Target, a DRBM domain-containing protein from Suillineae: MPPSEHYRMGLNNLLQRRYGAGAANHLRWESFRTGTDHFPTWTFIAYVDGFEYGRGCGRDQGTAKEVAAEGTLSQLRRQWGHLF

Starting antibody Fv: VH: EVQLQQSGPELVQPGASVKISCKTSGYSALRDNMHWVKQSHGKSLEWIGGIIYILGITSYKQSFKDKATLTVDKSSSTAYMELNSLTSEDSAVYYCATSLLGYWGQGTLVTVSA VL: DILLTQSPAILSVSPGERVSFSCRASQSVSKSLHWFQQRINGSPRLLIEYATRLQSGIPSRFSGSGSGTDFTLTINSVESEDIADYYCQQRYRPVSTFGSGTKLEIK

The two are predicted to dock like this:
Amino acid sequence: MPPSEHYRMGLNNLLQRRYGAGAANHLRWESFRTGTDHFPTWTFIAYVDGFEYGRGCGRDQGTAKEVAAEGTLSQLRRQWGHLF
Amino acid sequence: EVQLQQSGPELVQPGASVKISCKTSGYSALRDNMHWVKQSHGKSLEWIGGIIYILGITSYKQSFKDKATLTVDKSSSTAYMELNSLTSEDSAVYYCATSLLGYWGQGTLVTVSA
Amino acid sequence: DILLTQSPAILSVSPGERVSFSCRASQSVSKSLHWFQQRINGSPRLLIEYATRLQSGIPSRFSGSGSGTDFTLTINSVESEDIADYYCQQRYRPVSTFGSGTKLEIK
Repeated sequence: MPPSEHYRMGLNNLLQRRYGAGAANHLRWESFRTGTDHFPTWTFIAYVDGFEYGRGCGRDQGTAKEVAAEGTLSQLRRQWGHLF
Repeated sequence: EVQLQQSGPELVQPGASVKISCKTSGYSALRDNMHWVKQSHGKSLEWIGGIIYILGITSYKQSFKDKATLTVDKSSSTAYMELNSLTSEDSAVYYCATSLLGYWGQGTLVTVSA
Repeated sequence: DILLTQSPAILSVSPGERVSFSCRASQSVSKSLHWFQQRINGSPRLLIEYATRLQSGIPSRFSGSGSGTDFTLTINSVESEDIADYYCQQRYRPVSTFGSGTKLEIK
């Protein structure tokens, strides 16, 4: 069973390799909802060291967060791919 | 041995533009982000904005969005900040700094003469 | 924007005294609060990263504490070389901000 948090797990693993202990301090999530209770749109934004690296939206929080994590992971791999 | 070498002081007329350079050595800036900071004489530090070096993605303090433009030249390991439409209120020392290693340039004095 | 309030504006102490610098954020910045020293005519120097992480090359008499909105920089036993301005910075959101600074004077 693949986890519904595939990209979030990848992002957390990359941050752990980059920063070691305290890696969680470098990643911050922000979220908000638009639309109605019956037709919501969730947006998640990932900040790494104070910079926005990715955002995503979806009908539920998990989906929106995974889209944001995918974009963030992609950008960090482009930035840090040669450090590892 | 990490060094951030900024361009020299500028004396300019109101309304002009200036482009300050920040060249890195002894460190791969491509893996870091660059911050720009203003310090008016006798005053505290004011964050202008930052740039994700390799991606070119910028973030600005709202008051500087129409004043400053941040760019990078990856081939020369040089970051730039252009300040436009200068007034006497723009007279200050301007610093570049890396965010992760805590290295700062020596500062660039900009003086806007009346 | 997140406002960082530093107090007091001036600290005047004798050599060997313990001194503490306060930084209060207008909203939580978690642990993304960083401390800088700036001596006269010098560039800022990073002392403490992420509230508590002492930087390489910084004397152990410096320490940091706090999380959320209230942060403290402490010098255990002040030395004359510590005469400087001290600033806090948050990097919690894309619009980073600095505090107004606290000047340390030695009597």

The site spans target helices (including Asn25, His26, Gln75, Arg78, Gln79 and Trp80), strands (Arg28, Tyr47, Phe51, Tyr53) and loops (Ala21, Asp49, Leu83). Binder residues are marked HC or LC, for heavy or light chain, and unmarked residues are the target's. Numbering is sequential along each chain.

All structures and binding effects here are computed predictions, not measurements. Each mutant is built on and compared with the current lead, initially the starting Fv.

## Mutant 1

LC Tyr92→Ile: a worse binder, by prediction. The CDR-L3 tyrosine packs against Arg28 and hydrogen-bonds to it. Isoleucine keeps the packing but not the bond, a likely cost that a new bond between HC Arg31 and His82 does not offset.

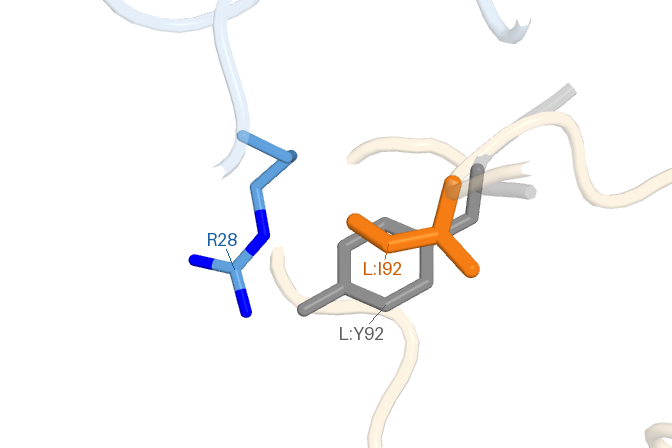
LC Tyr92→Ile beside Arg28, with the old side chain gray, the new one orange and target residues blue. Throughout, dashed lines are the polar contacts of just the one model drawn; the description keeps to bonds found in a majority of the models.

## Mutant 2

Following LC Arg93→Thr, the Fv is predicted to bind about as strongly as before. This CDR-L3 arginine forms a salt bridge with Glu30 but lies near the like-charged Arg28, which threonine only grazes. Losing attraction and repulsion together may even out. The lead stays.

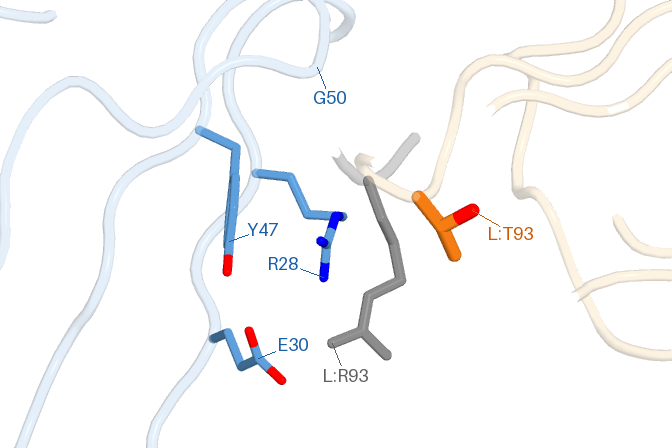
LC Arg93→Thr with Arg28, Glu30, Tyr47 and Gly50.

## Mutant 3

The HC Tyr53→Leu variant, modelled with the target, is seemingly a stronger binder and becomes the current lead. Neither side chain at this CDR-H2 position makes steady contact with the target, so contacts do not explain the gain.

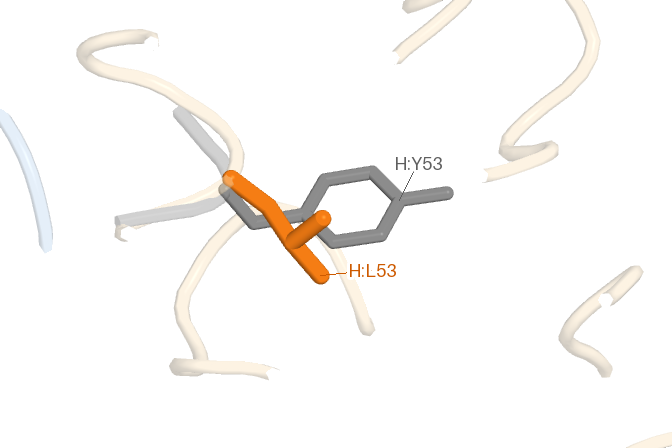
HC Tyr53→Leu, with no target residue near enough to draw.

## Mutant 4

HC Ile52→Leu: weaker predicted binding. The CDR-H2 isoleucine rests on Phe51, Tyr53 and Gln79. Leucine keeps the aromatic contacts but leaves Gln79 to HC Leu55. The two are isomers, so branching close to the backbone may matter here.

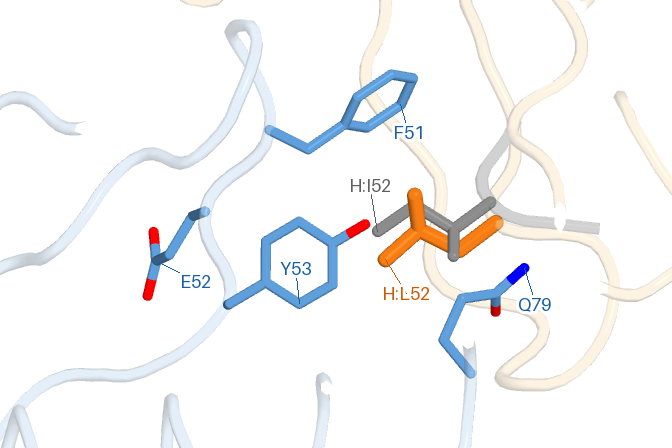
HC Ile52→Leu with Phe51, Glu52, Tyr53 and Gln79.

## Mutant 5

After HC Arg31→Ile, modelled binding is about the same, and the lead stays. The CDR-H1 arginine hydrogen-bonds to the backbone of Arg78 and Gln79 and packs on Trp80. Isoleucine bonds to Gln79 and Trp80 through its own backbone and lies against His82 and Leu83, perhaps an even trade.

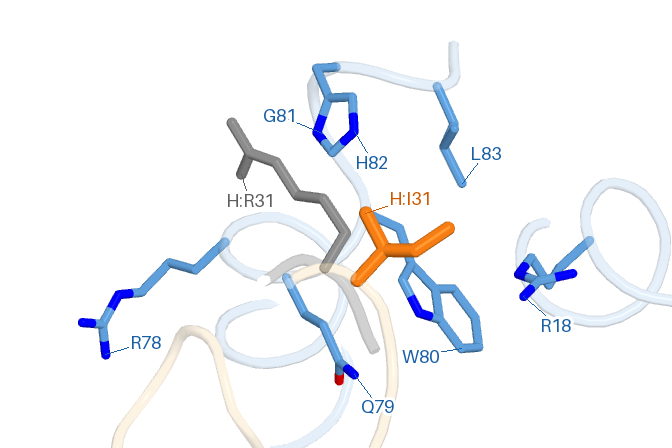
HC Arg31→Ile with the stretch from Arg78 to Leu83.

## Mutant 6

The HC His35→Tyr + HC Leu55→Val variant appears weaker in the model. HC His35 packs on Phe51, whereas tyrosine finds no steady contact. In CDR-H2, the shorter valine keeps Arg78 but loses Gln75. LC Tyr92 also loses its backbone bond to Arg28. Either mutation could be responsible.

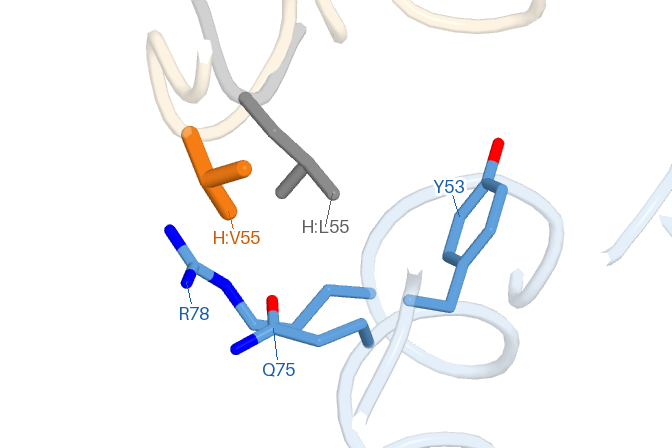
HC Leu55→Val with Tyr53, Gln75 and Arg78.

## Mutant 7

HC Asn33→Gln: a predicted loss in binding. The CDR-H1 asparagine packs on Phe51 and hydrogen-bonds to Tyr53 and Gln79. Glutamine retains only the packing, probably because its extra methylene carries the amide out of position.

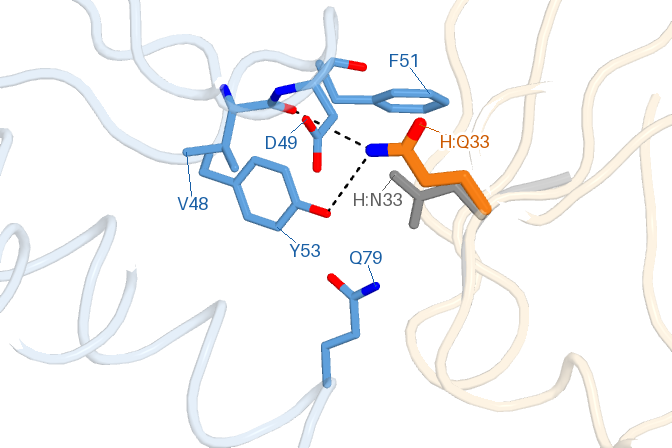
HC Asn33→Gln with Asp49, Phe51, Tyr53 and Gln79.

## Mutant 8

Following HC Gly50→Met, the Fv is predicted to bind far more weakly, and the complex cannot be modelled with confidence. This CDR-H2 glycine just brushes Phe51, and there is probably no room for a long side chain.

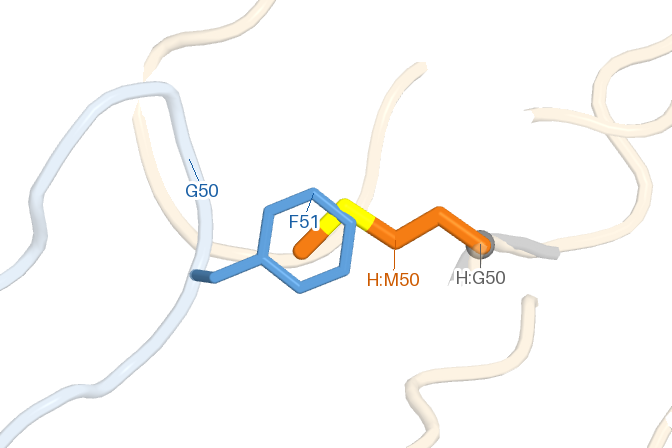
HC Gly50→Met laid onto the lead's pose, with the target's Gly50 and Phe51.

## Mutant 9

Modelled in the complex, HC Ile57→Asp seems a weaker binder. Both residues at this CDR-H2 position only skim Gln75, so contacts say little. A carboxylate may be costly beside a largely hydrophobic patch.

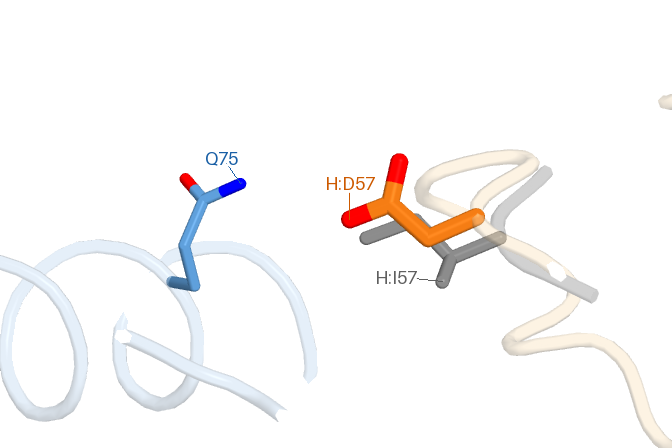
HC Ile57→Asp beside Gln75.

## Mutant 10

HC Ile52→Val: a better binder by prediction, and the new lead. Valine keeps the packing on Phe51, Tyr53 and Gln79. HC Leu55 gains Gln79, while HC Asn33 loses its bond to Tyr53. Unlike leucine, valine shares isoleucine's β-branch, which may preserve the fit with less bulk.

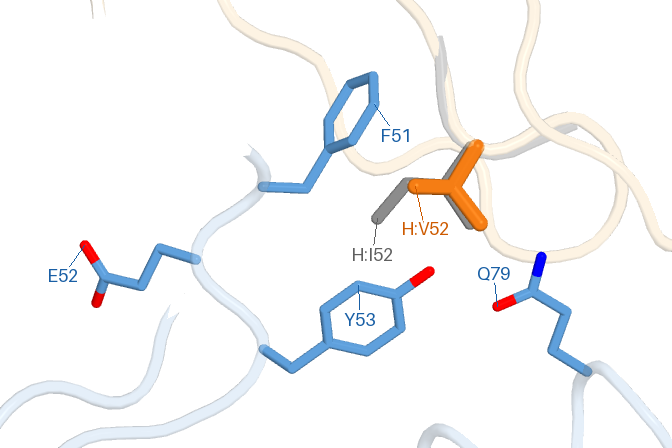
HC Ile52→Val with Phe51, Glu52, Tyr53 and Gln79.

## Mutant 11

With HC Leu55→Tyr, the Fv is expected to bind more weakly. Leucine lies against Tyr53, Gln75, Arg78 and Gln79. Tyrosine adds a hydrogen bond to the Gln75 backbone but gives up Tyr53 and Gln79, and HC Arg31 loses its bonds to Arg78 and Gln79. The ring may be too bulky to preserve this arrangement.

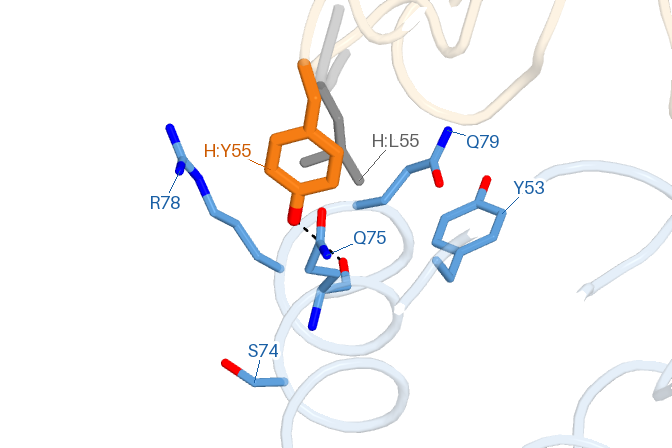
HC Leu55→Tyr with Tyr53, Gln75, Arg78 and Gln79.

## Mutant 12

The modelled HC Asn33→Gln + HC Ile57→Leu variant is seemingly weaker. Glutamine trades the bond to Gln79 for one to the Asp49 backbone. Leucine adds Phe51 to isoleucine's contact with Tyr53, but HC Val52 and HC Leu55 lose Tyr53. Glutamine alone was unfavorable earlier, making it a plausible cause, though the leucine's share is unknown.

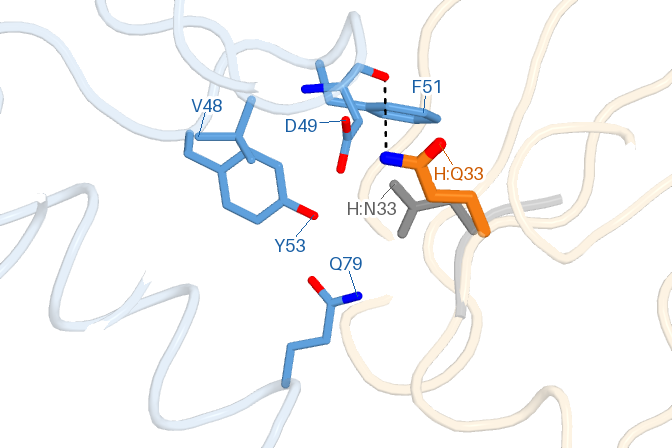
HC Asn33→Gln with Asp49, Phe51, Tyr53 and Gln79.

## Mutant 13

HC Val52→Glu: a far worse binder by prediction, with no reliable model of the complex. Glutamate would put a charge where valine meets Phe51, Tyr53 and Gln79, and burying it against the aromatic rings is probably expensive.

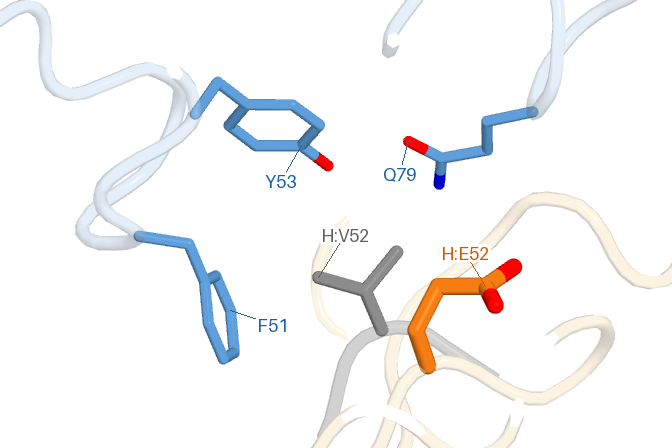
HC Val52→Glu laid onto the lead's pose, with Phe51, Tyr53 and Gln79.

## Mutant 14

Following HC Val52→Ile + LC Arg53→Thr, predicted binding is about unchanged, and the lead stays. Isoleucine holds Phe51 and Tyr53 but not Gln79, and HC Asn33 regains its bond to Tyr53. In CDR-L2, threonine drops arginine's faint contact with Ala21. Either valine's advantage is modest or the threonine compensates.

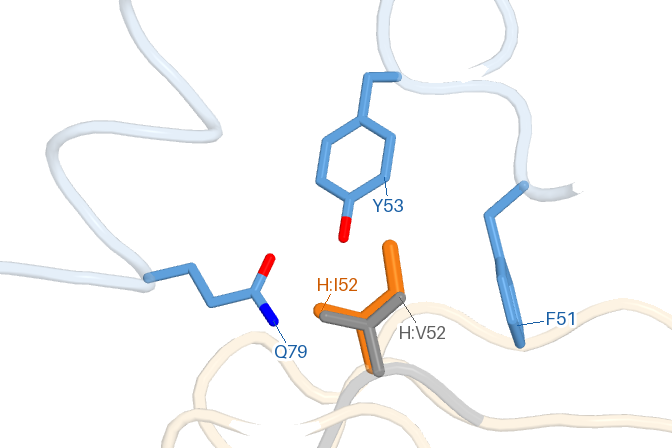
HC Val52→Ile with Phe51, Tyr53 and Gln79.

## Mutant 15

The HC Tyr27→Asn variant seems no different in the model and is not kept. Neither residue at this CDR-H1 position steadily touches the target, and HC Arg31 slips off Leu83 at no evident cost.

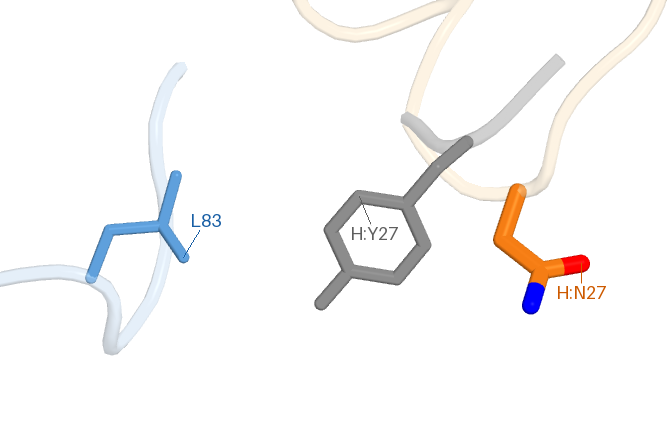
HC Tyr27→Asn with Leu83.

## Mutant 16

HC Arg31→Leu: weaker computed binding. Arginine's side-chain bonds to the Arg78 and Gln79 backbone go, as does its packing on Gln79 and Trp80. Leucine makes the same contacts that isoleucine made without penalty on an earlier lead, so contacts alone do not explain the difference.

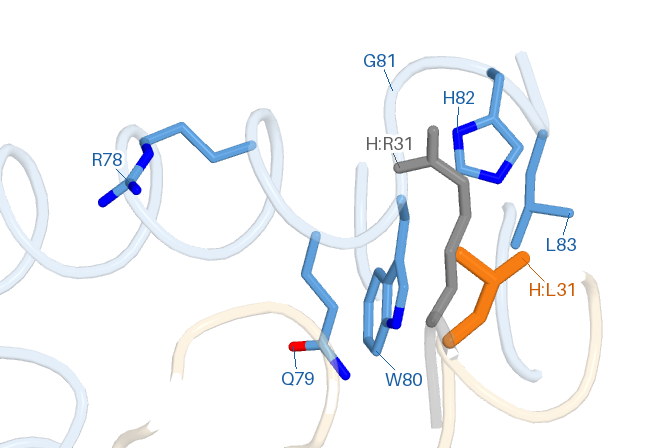
HC Arg31→Leu with the stretch from Arg78 to Leu83.

## Mutant 17

Following HC Ile51→Arg + LC Arg93→Thr, the Fv is predicted to bind more strongly and becomes the current lead. In CDR-H2, arginine only grazes Phe51, as isoleucine did. The LC threonine stays in light contact with Arg28 and now brushes Gly50. Elsewhere, LC Arg53 gains a hydrogen bond to the Ala21 backbone, which may help. The threonine alone was neutral on the starting Fv, hinting at a role for HC Arg51, but neither mutation is isolated on this lead.

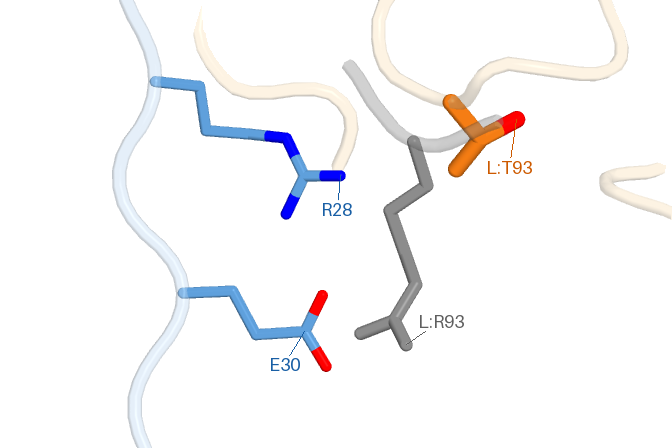
LC Arg93→Thr with Arg28 and Glu30.

## Mutant 18

The LC Lys31→Phe variant, as modelled, appears to bind about equally well and is not kept. The CDR-L1 lysine scarcely reaches Asn25, and phenylalanine makes no steady contact, so the position seems peripheral.

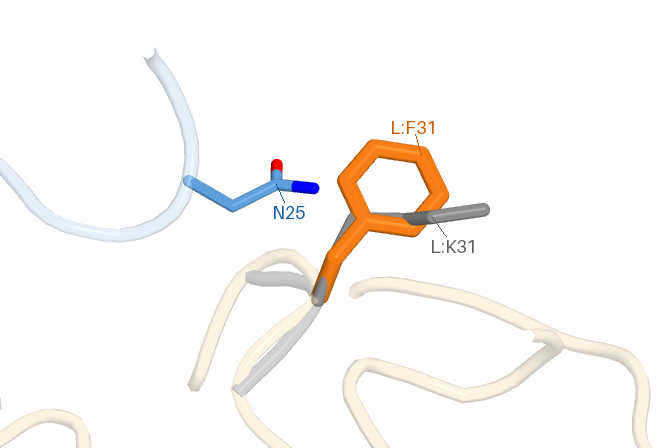
LC Lys31→Phe beside Asn25.

## Final design

Mutant 17 is the best overall, carrying HC Ile51→Arg + HC Ile52→Val + HC Tyr53→Leu + LC Arg93→Thr. It is predicted to bind far better than the starting Fv, with a confidently modelled interface.

Final sequence: VH: EVQLQQSGPELVQPGASVKISCKTSGYSALRDNMHWVKQSHGKSLEWIGGRVLILGITSYKQSFKDKATLTVDKSSSTAYMELNSLTSEDSAVYYCATSLLGYWGQGTLVTVSA VL: DILLTQSPAILSVSPGERVSFSCRASQSVSKSLHWFQQRINGSPRLLIEYATRLQSGIPSRFSGSGSGTDFTLTINSVESEDIADYYCQQRYTPVSTFGSGTKLEIK

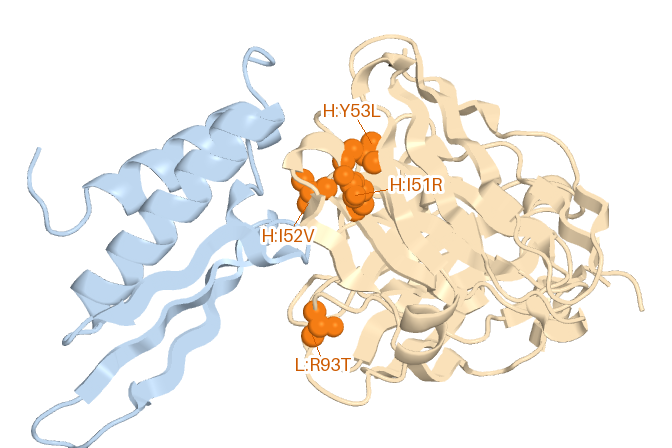
The final complex, with the target pale blue, the binder pale orange and the mutated side chains as orange spheres.

## What the target wants

The predictions favor compact hydrophobic side chains over Phe51, Tyr53 and the neighboring Gln75–Gln79 helix. That means a β-branched residue at HC 52, preferably valine, along with leucine at HC 55 and isoleucine at HC 57. HC His35 also packs on Phe51, and HC 50 is best left as glycine.

Around this patch, they favor well-placed hydrogen bonds to Gln79: from the short amide of HC Asn33, and from HC Arg31, where isoleucine is tolerated but leucine is unfavorable. Tyrosine is preferred at LC 92, against Arg28. LC Tyr50, bonded to His26 and Asp49, and LC Pro94, on Tyr47, persist in the final interface but are untested. Leucine at HC 53 is favored despite making no steady contact.

The models argue against acidic residues at HC 52 or HC 57, bulk at HC 50 or HC 55, and a longer amide at HC 33.